# A helical minibinder on a bacterial lipoprotein

The target, a bacterial lipoprotein or one domain of it: MSDERTPAEPEVMEPTFWRKNGWAARVIKNEEDDGWAVEIRKQGIPEPVLISPWVMGRDKKNPKPFDAPAFATFVKTASEVLDRSARQRDQALTKKLSIAWEGRWYEVRLEIVADEYEPHAMLSAIDDAGATVAKHRVAMNFKFTRDVANAWARNGFPEP

The starting binder, 64 residues long: MEISEQQLWIIESIRDFLQKSYEDDILFLISKTGASKPPTSTAEALKKRKDRIFERLVKAVLAN

This is the structural model for those sequences.
Amino acid sequence: MSDERTPAEPEVMEPTFWRKNGWAARVIKNEEDDGWAVEIRKQGIPEPVLISPWVMGRDKKNPKPFDAPAFATFVKTASEVLDRSARQRDQALTKKLSIAWEGRWYEVRLEIVADEYEPHAMLSAIDDAGATVAKHRVAMNFKFTRDVANAWARNGFPEP
Amino acid sequence: MEISEQQLWIIESIRDFLQKSYEDDILFLISKTGASKPPTSTAEALKKRKDRIFERLVKAVLAN
């Protein structure tokens, strides 16, 4: 699997704010009462990924200073949320058509890639032996119809 | 111009996927914490993120 491609941000390790490896944790006031929460964010995502209860410090006024074990734990949970969504997306957003060309069957697929940064679609053809004979990136609005699929096959599955 | 049947299918598929993804994230967080529900602010943030993704994808589908 490829690594994160987000540019590195400077590391910060302050009592109420940590930033490391593309993740940030900020201790904030709980809006519902006088408690505390920690807000976890990933670089490049405008919304918090996770907001969890946090603990009061020994002075019973200030929050407990944030530390490396807490950071690791919250980041792990937050990254699992993001990973689950990505895996499910890849499986759920495919439209398929079966076509016949020159005595063979092909399954033509349009897969919607719901990428937050580069939304697009993938157009592919799989022959009756299960081999991928073409796979091209196309626009999200690519017209996916039987007529288009038949013409695509007739022309040798060219890049659209 | 007008929205095609395929564009509608894509939009509805994205909506359904993002709703299921949201629900699965909620269930994951419940299982992780043992609570009956996640903190309200976390659920709201997850929903807002899915809504933003939906809006961007719809815009991409409808672009000329």

The binder lays two helices across the target. Helix 1 runs from a hydrophobic region around target I112 and F144 to the target helix bearing E80, V81 and R84. Helix 2 passes the acidic loop residues E47 and E116 of the target and ends near target M140. All structures and binding effects here come from evaluating computed models, not from measurement.

Each mutant is compared with the parent sequence, the best design up to that point. Residues belong to the binder unless marked as the target's.

## Contacts along both helices

L29G+L57E replaces a leucine in each helix: L29 rests on target V81, and L57 on target A114, P119 and M140. The mutant ranks far lower, with no reliable model of the complex. Glycine removes a side chain and favors helix poorly, while glutamate brings charge to a nonpolar patch; either could be responsible.

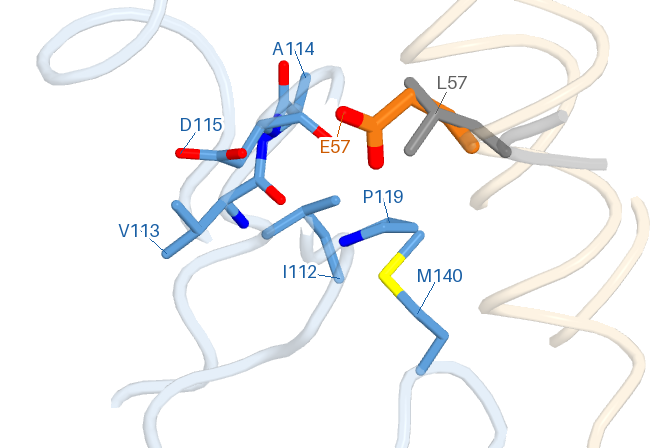
L57E laid onto the parent's pose near target A114, P119 and M140, with the old side chain gray, the new one orange and target residues blue. Dashes in these pictures mark polar contacts in a single prediction; the text goes by what most predictions agree on, which may be fewer bonds.

In S21D+R52K, the serine is hydrogen-bonded to target S85, while the arginine lies against target P46 and forms salt bridges with target E47 and E116. The pair is predicted to impair binding, and the pose becomes uncertain. Lysine keeps the charge but may bridge the glutamates less well than a broad guanidinium group, though the aspartate could also be at fault.

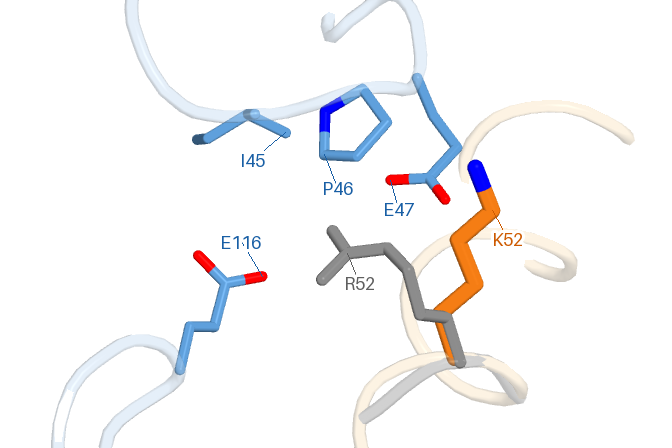
R52K laid onto the parent's pose beside target P46, E47 and E116.

Q6V+K32Y alters opposite ends of helix 1. Q6 hydrogen-bonds to the backbone of target F142 and F144; K32 pairs with target E80, close to target T77 and the like-charged target K76. Predicted binding is greatly impaired. No dependable pose emerges, but valine has no side-chain hydrogen bonds to offer and tyrosine cannot form the salt bridge.

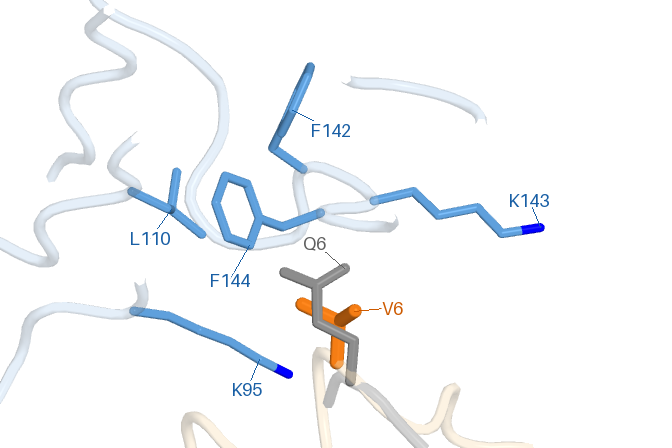
Q6V near target F142, K143 and F144.

A45M+K48D changes neighboring turns of helix 2, where A45 touches target P48 and K48 lies along target E47. It ranks lower and cannot be placed with confidence. Methionine may crowd the proline, and aspartate may repel the glutamate.

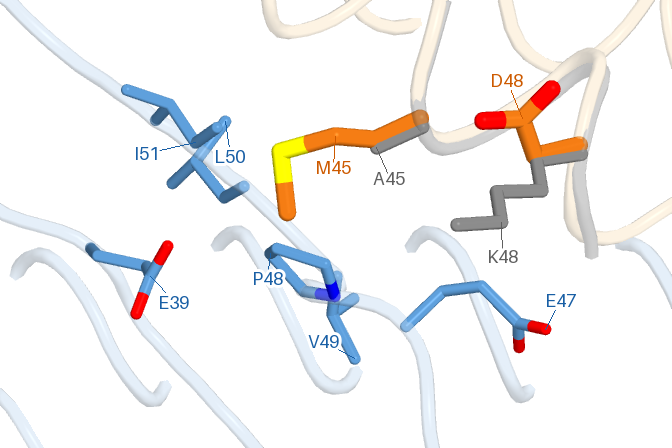
A45M+K48D laid onto the parent's pose beside target E47 and P48.

F17Y+F28D replaces the phenylalanines of helix 1. F17 leans on target Q88 and R89, and F28 covers target E80, V81 and R84. The mutant falls far below the parent sequence, its binding mode unresolved. Exchanging a ring for a carboxylate near target E80 looks the harsher change, although the added hydroxyl is not tested alone.

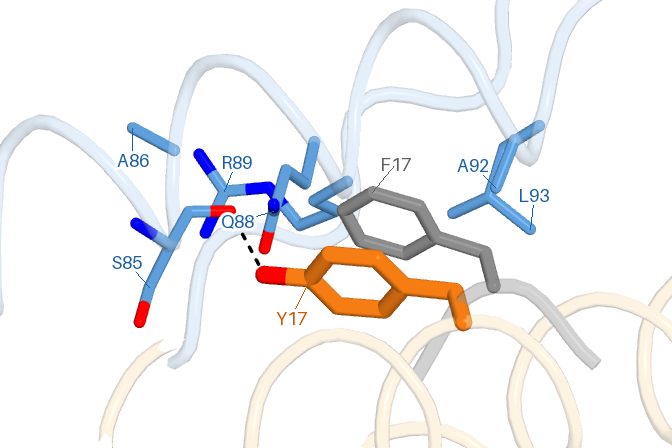
F17Y near target Q88, R89 and L93.

A45M+K48Q returns to the alanine on target P48 and the lysine beside target E47. This version is also predicted to impair binding and gives no trustworthy pose. Since glutamine is neutral, repulsion cannot explain both results; the shared methionine or the lost positive charge could.

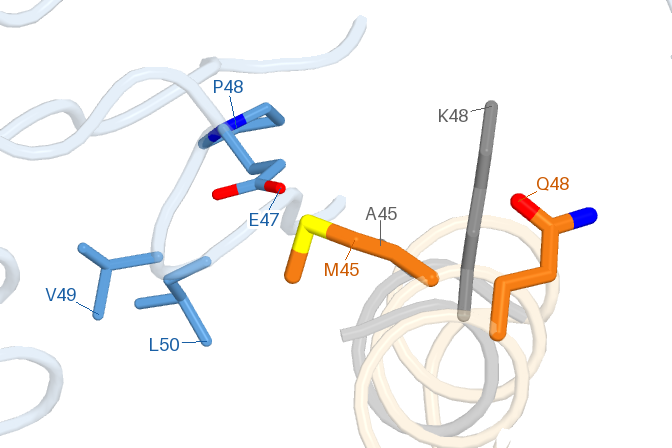
A45M+K48Q beside target E47, P48 and V49.

R52H+A60Y changes the arginine bridging target E47 and E116 and the alanine against target M140. The rank drops sharply, and the model settles on no clear arrangement. Histidine is shorter than arginine and mostly uncharged, and tyrosine may be too large for the alanine's space.

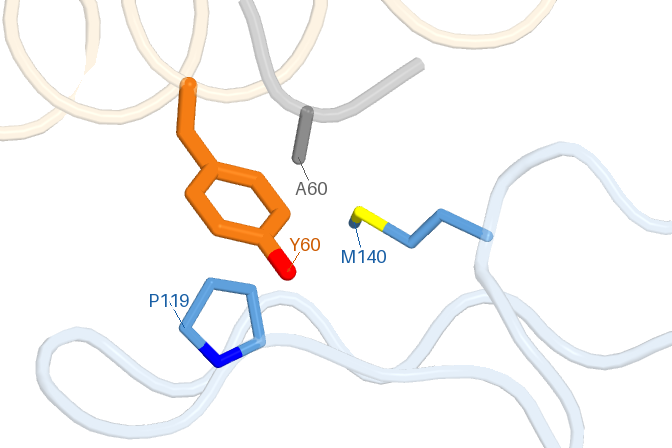
A60Y beside target P119 and M140.

## Around target M140 and the neighboring strands

T33S+L57S shortens T33, which has no persistent target contact, and L57, which sits on target A114, P119 and M140. The mutant is predicted to improve binding and becomes the parent sequence.

S33 remains off the interface, and S57 touches only target M140. I10 and I14 now reach that methionine, and I14 also meets target A114, while R52 loses its nonpolar contact with target E47. A smaller residue at 57 may let helix 1 settle onto the patch, though a contribution from T33S cannot be excluded.

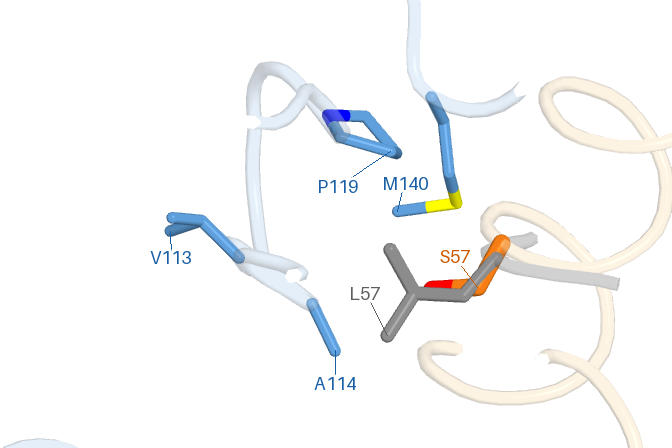
L57S near target A114, P119 and M140.

D24Q+S57F replaces an aspartate hydrogen-bonded to target Q88 and the new serine on target M140. It ranks much lower, without a credible pose. Leucine, glutamate and phenylalanine at 57 all belong to lower-ranking designs than serine does, which suggests limited room, but D24Q may share the cost.

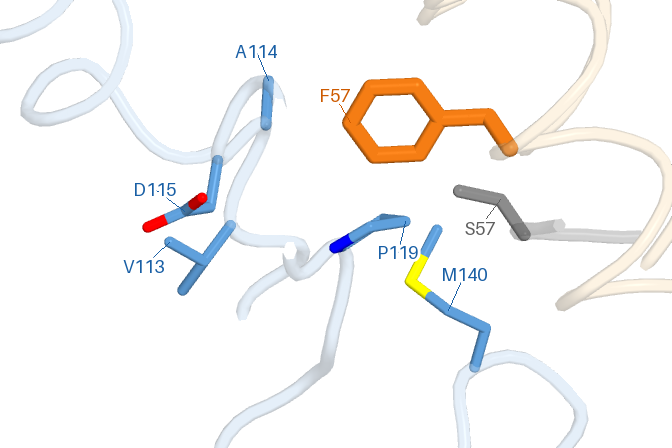
S57F near target A114, P119 and M140.

Q6M+R56Y concerns side chains that hydrogen-bond to the target's main chain: Q6 at target F142 and F144, and R56 at target E116. Binding is predicted to be severely impaired. M6 still touches target F144 and Y56 lies on target E116, but the hydrogen bonds vanish, as do the contacts of W9 with target L93, I10 with target M140 and I14 with target A114. Nonpolar contact appears to be a poor substitute for these polar anchors.

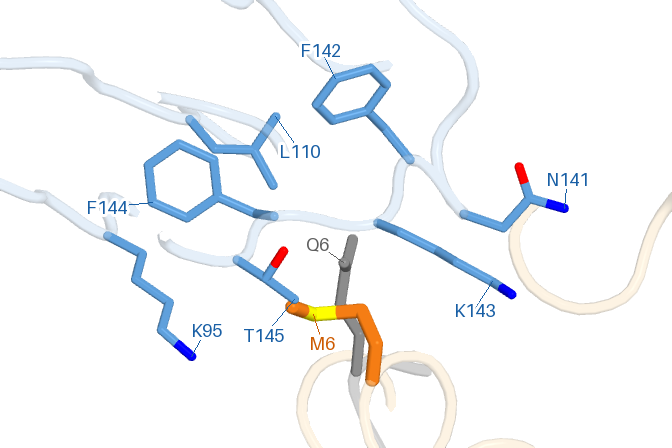
Q6M beside target F142, K143 and F144.

In W9Q+A45N, the tryptophan spreads over target L93, T94, K95 and I112, and the alanine meets target P48. The mutant ranks below its parent. Q9 merely grazes target K95, and N45 touches target E47 and P48. I10 and I14 withdraw from target M140, and I14 from target A114, so the indole may help seat this whole stretch of helix.

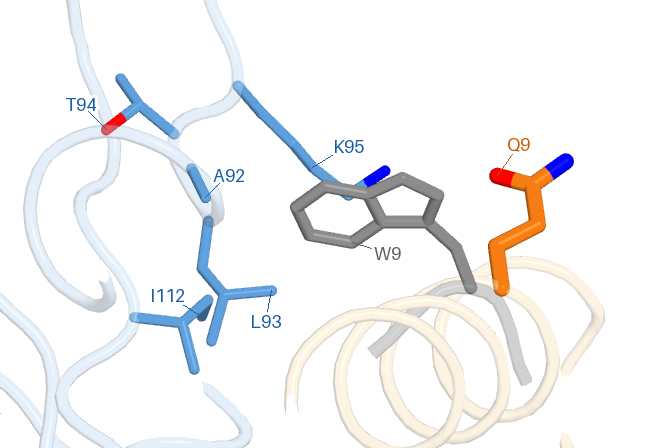
W9Q near target L93, T94, K95 and I112.

## The target-facing side of helix 1

S21F+D24N replaces S21, now only brushing target S85 and Q88, and D24, hydrogen-bonded to target Q88. It is predicted to impair binding. F21 rests on target S85, while N24 makes no lasting contact. I26, I30 and K37 newly reach target P48, I51 and E32, respectively, but F28 and K32 leave target E80, and T42 loses its hydrogen bond to the target I51 backbone. The bulky ring may shift the binder away from better contacts.

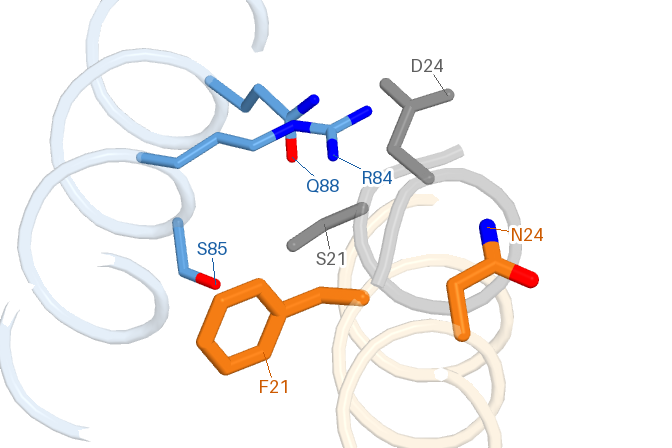
S21F+D24N beside target R84, S85 and Q88.

I10V+V61A trims I10, on target I112 and M140, and V61, on target M140. The rank is essentially unchanged, and the parent sequence is retained. The smaller residues keep the same partners, although I14 loses target A114. These positions seem to tolerate modest shrinkage while they stay nonpolar.

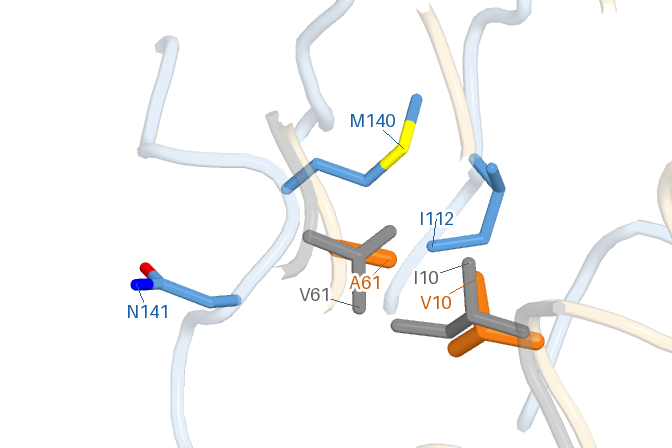
I10V+V61A near target I112, M140 and N141.

I10E+S13P changes that same isoleucine on target I112 and M140, together with a serine that just reaches target L93. A large impairment of binding is predicted, and no stable placement is found. Glutamate would bring charge into the hydrophobic patch and proline would interrupt the helix's hydrogen bonding; their effects cannot be separated.

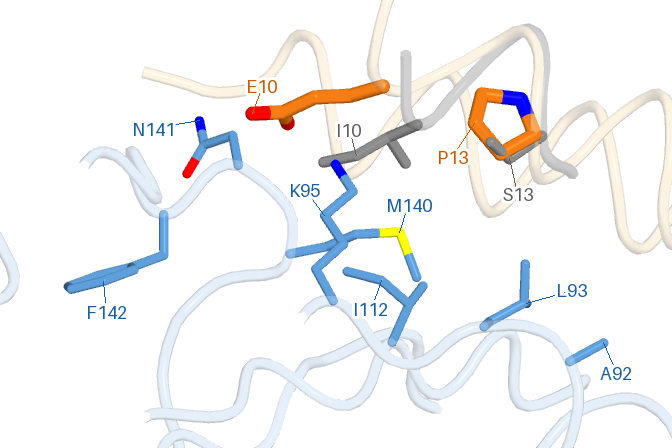
I10E+S13P near target L93, I112 and M140.

K20R+K37Y replaces K20 in helix 1 and K37 in the connecting loop, neither in regular contact with the target. The mutant ranks higher and is carried forward as the parent sequence. R20 forms a salt bridge with target D90, Y37 stays clear of the target, and F17 loses touch with target R89. Arginine's longer reach and forked tip offer a plausible explanation, although the tyrosine could act indirectly.

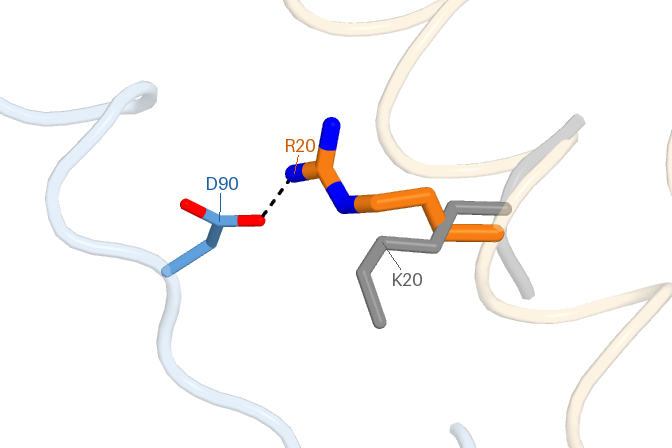
K20R beside target D90.

## The target's acidic loops and helix

R52Y+R56K replaces R52, which touches target P46 and bridges target E47 and E116, and R56, hydrogen-bonded to the target E116 backbone. It ranks far lower. Y52 keeps only target P46, whereas K56 hydrogen-bonds to the backbone of target E116 and Y117 and touches target P119.

F17 regains target R89 and A45 reaches target I51, but R20 loses target D90, L29 leaves target V81, and a backbone hydrogen bond from S41 to target E31 disappears. Since K56 remains engaged, the missing salt bridges at 52 are the likelier cause.

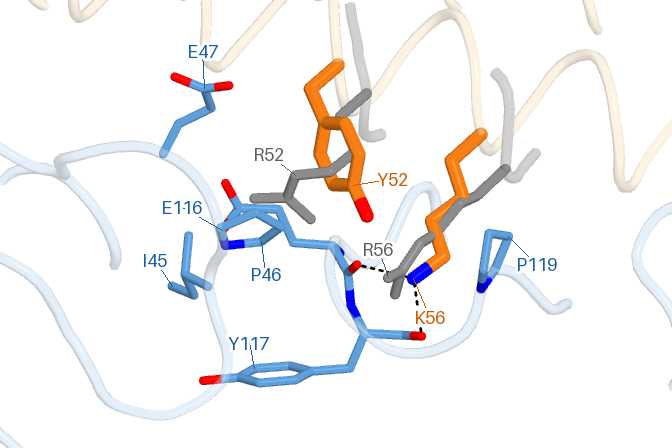
R52Y+R56K near target P46, E47, E116 and Y117.

F28L+S36H changes the ring covering target E80, V81 and R84 and a loop serine with no consistent target partner. The pair is predicted to impair binding heavily. L28 touches target L50 and V81, and H36 makes no steady contact. F17 regains target R89, but the links from R20 to target D90 and from S41 to target E31 are lost. Leucine probably cannot span the target helix as the flat ring does.

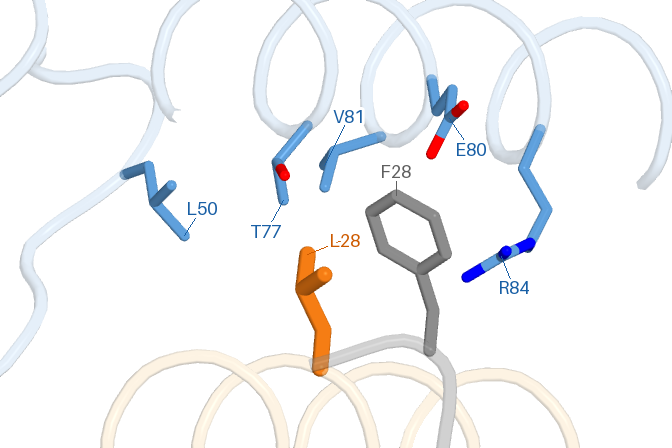
F28L near target L50, E80, V81 and R84.

F17Q+F28L combines the same replacement of the ring on target E80, V81 and R84 with one at F17, which now lies on target Q88, D90 and L93. Again the mutant ranks far beneath the parent sequence. Q17 touches target R89 and L93, while L28 has no sustained contact. R20 loses target D90, L29 loses target V81, and S41 loses its backbone hydrogen bond to target E31. Every mutant lacking F28 fares much worse, which implicates that ring, although each carries a second replacement.

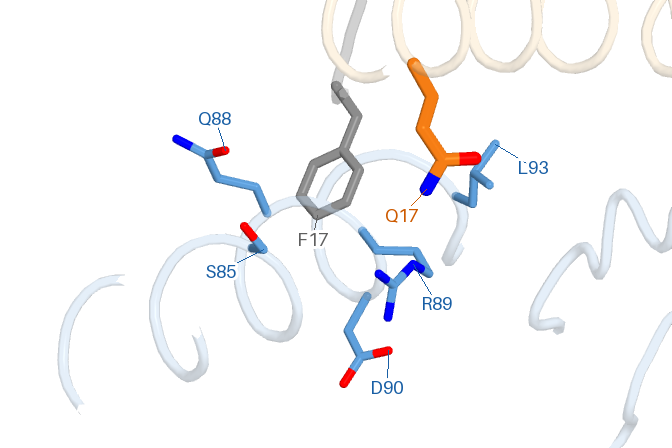
F17Q near target Q88, R89, D90 and L93.

D24N+L46Y alters marginal contacts: D24 lightly touches target R84 and Q88, and L46 target V49 and V81. Binding is predicted to be impaired. N24 remains marginal, while Y46 rests on target I51 and hydrogen-bonds to the backbone of target V49 and I51. F28 trades target E80 for target T77, L29 leaves target V81, and the R20 salt bridge breaks. The tyrosine may gain its bonds by displacing helix 1, though the lost charge at 24 may also matter.

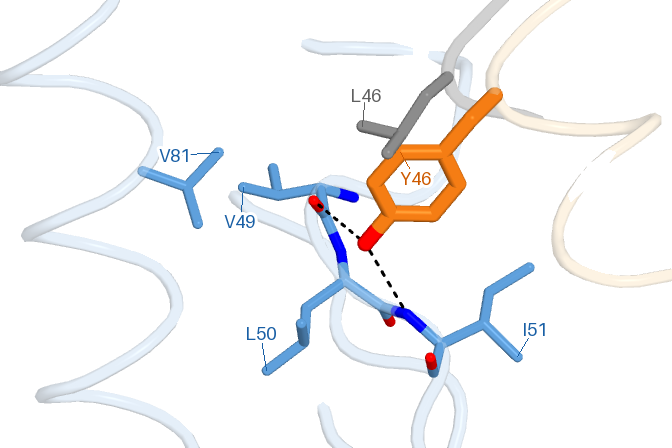
L46Y near target V49, L50, I51 and V81.

## What the target wants from a binder

The best design carries K20R+T33S+K37Y+L57S. It ranks far above the starting binder, and its interface is predicted with confidence.

Its sequence is: MEISEQQLWIIESIRDFLQRSYEDDILFLISKSGASYPPTSTAEALKKRKDRIFERSVKAVLAN

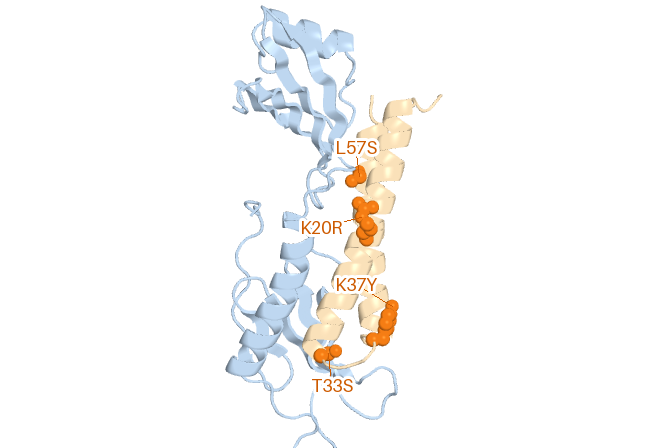
The final complex, with the target pale blue, the binder pale orange and side chains that differ from the start as orange spheres.

Because the replacements come in pairs, preferences at single positions are inferences. The predictions favor large aromatic residues on helix 1: W9 over target L93 to K95, F28 across the target helix and, less certainly, F17 beside target L93. Around target I112, A114 and M140, they favor aliphatic residues at 10 and 14, with small side chains at 57 and 60. Valine at 10 and alanine at 61 are tolerated together.

Around these nonpolar contacts, the models favor positive side chains facing the target's acids: R52 at target E47 and E116, R20 at target D90, and probably K32 at target E80 and K48 near target E47. R49 also pairs with target E116 but is never varied. Q6 and R56 supply hydrogen bonds to the target backbone, a role for polar side chains with enough reach.

The predictions disfavor charge in the hydrophobic patch, glycine or proline within helix 1, removal of D24, and extra bulk at 21, 45, 46, 57 or 60. A new contact seems worthwhile only when the established anchors stay in place.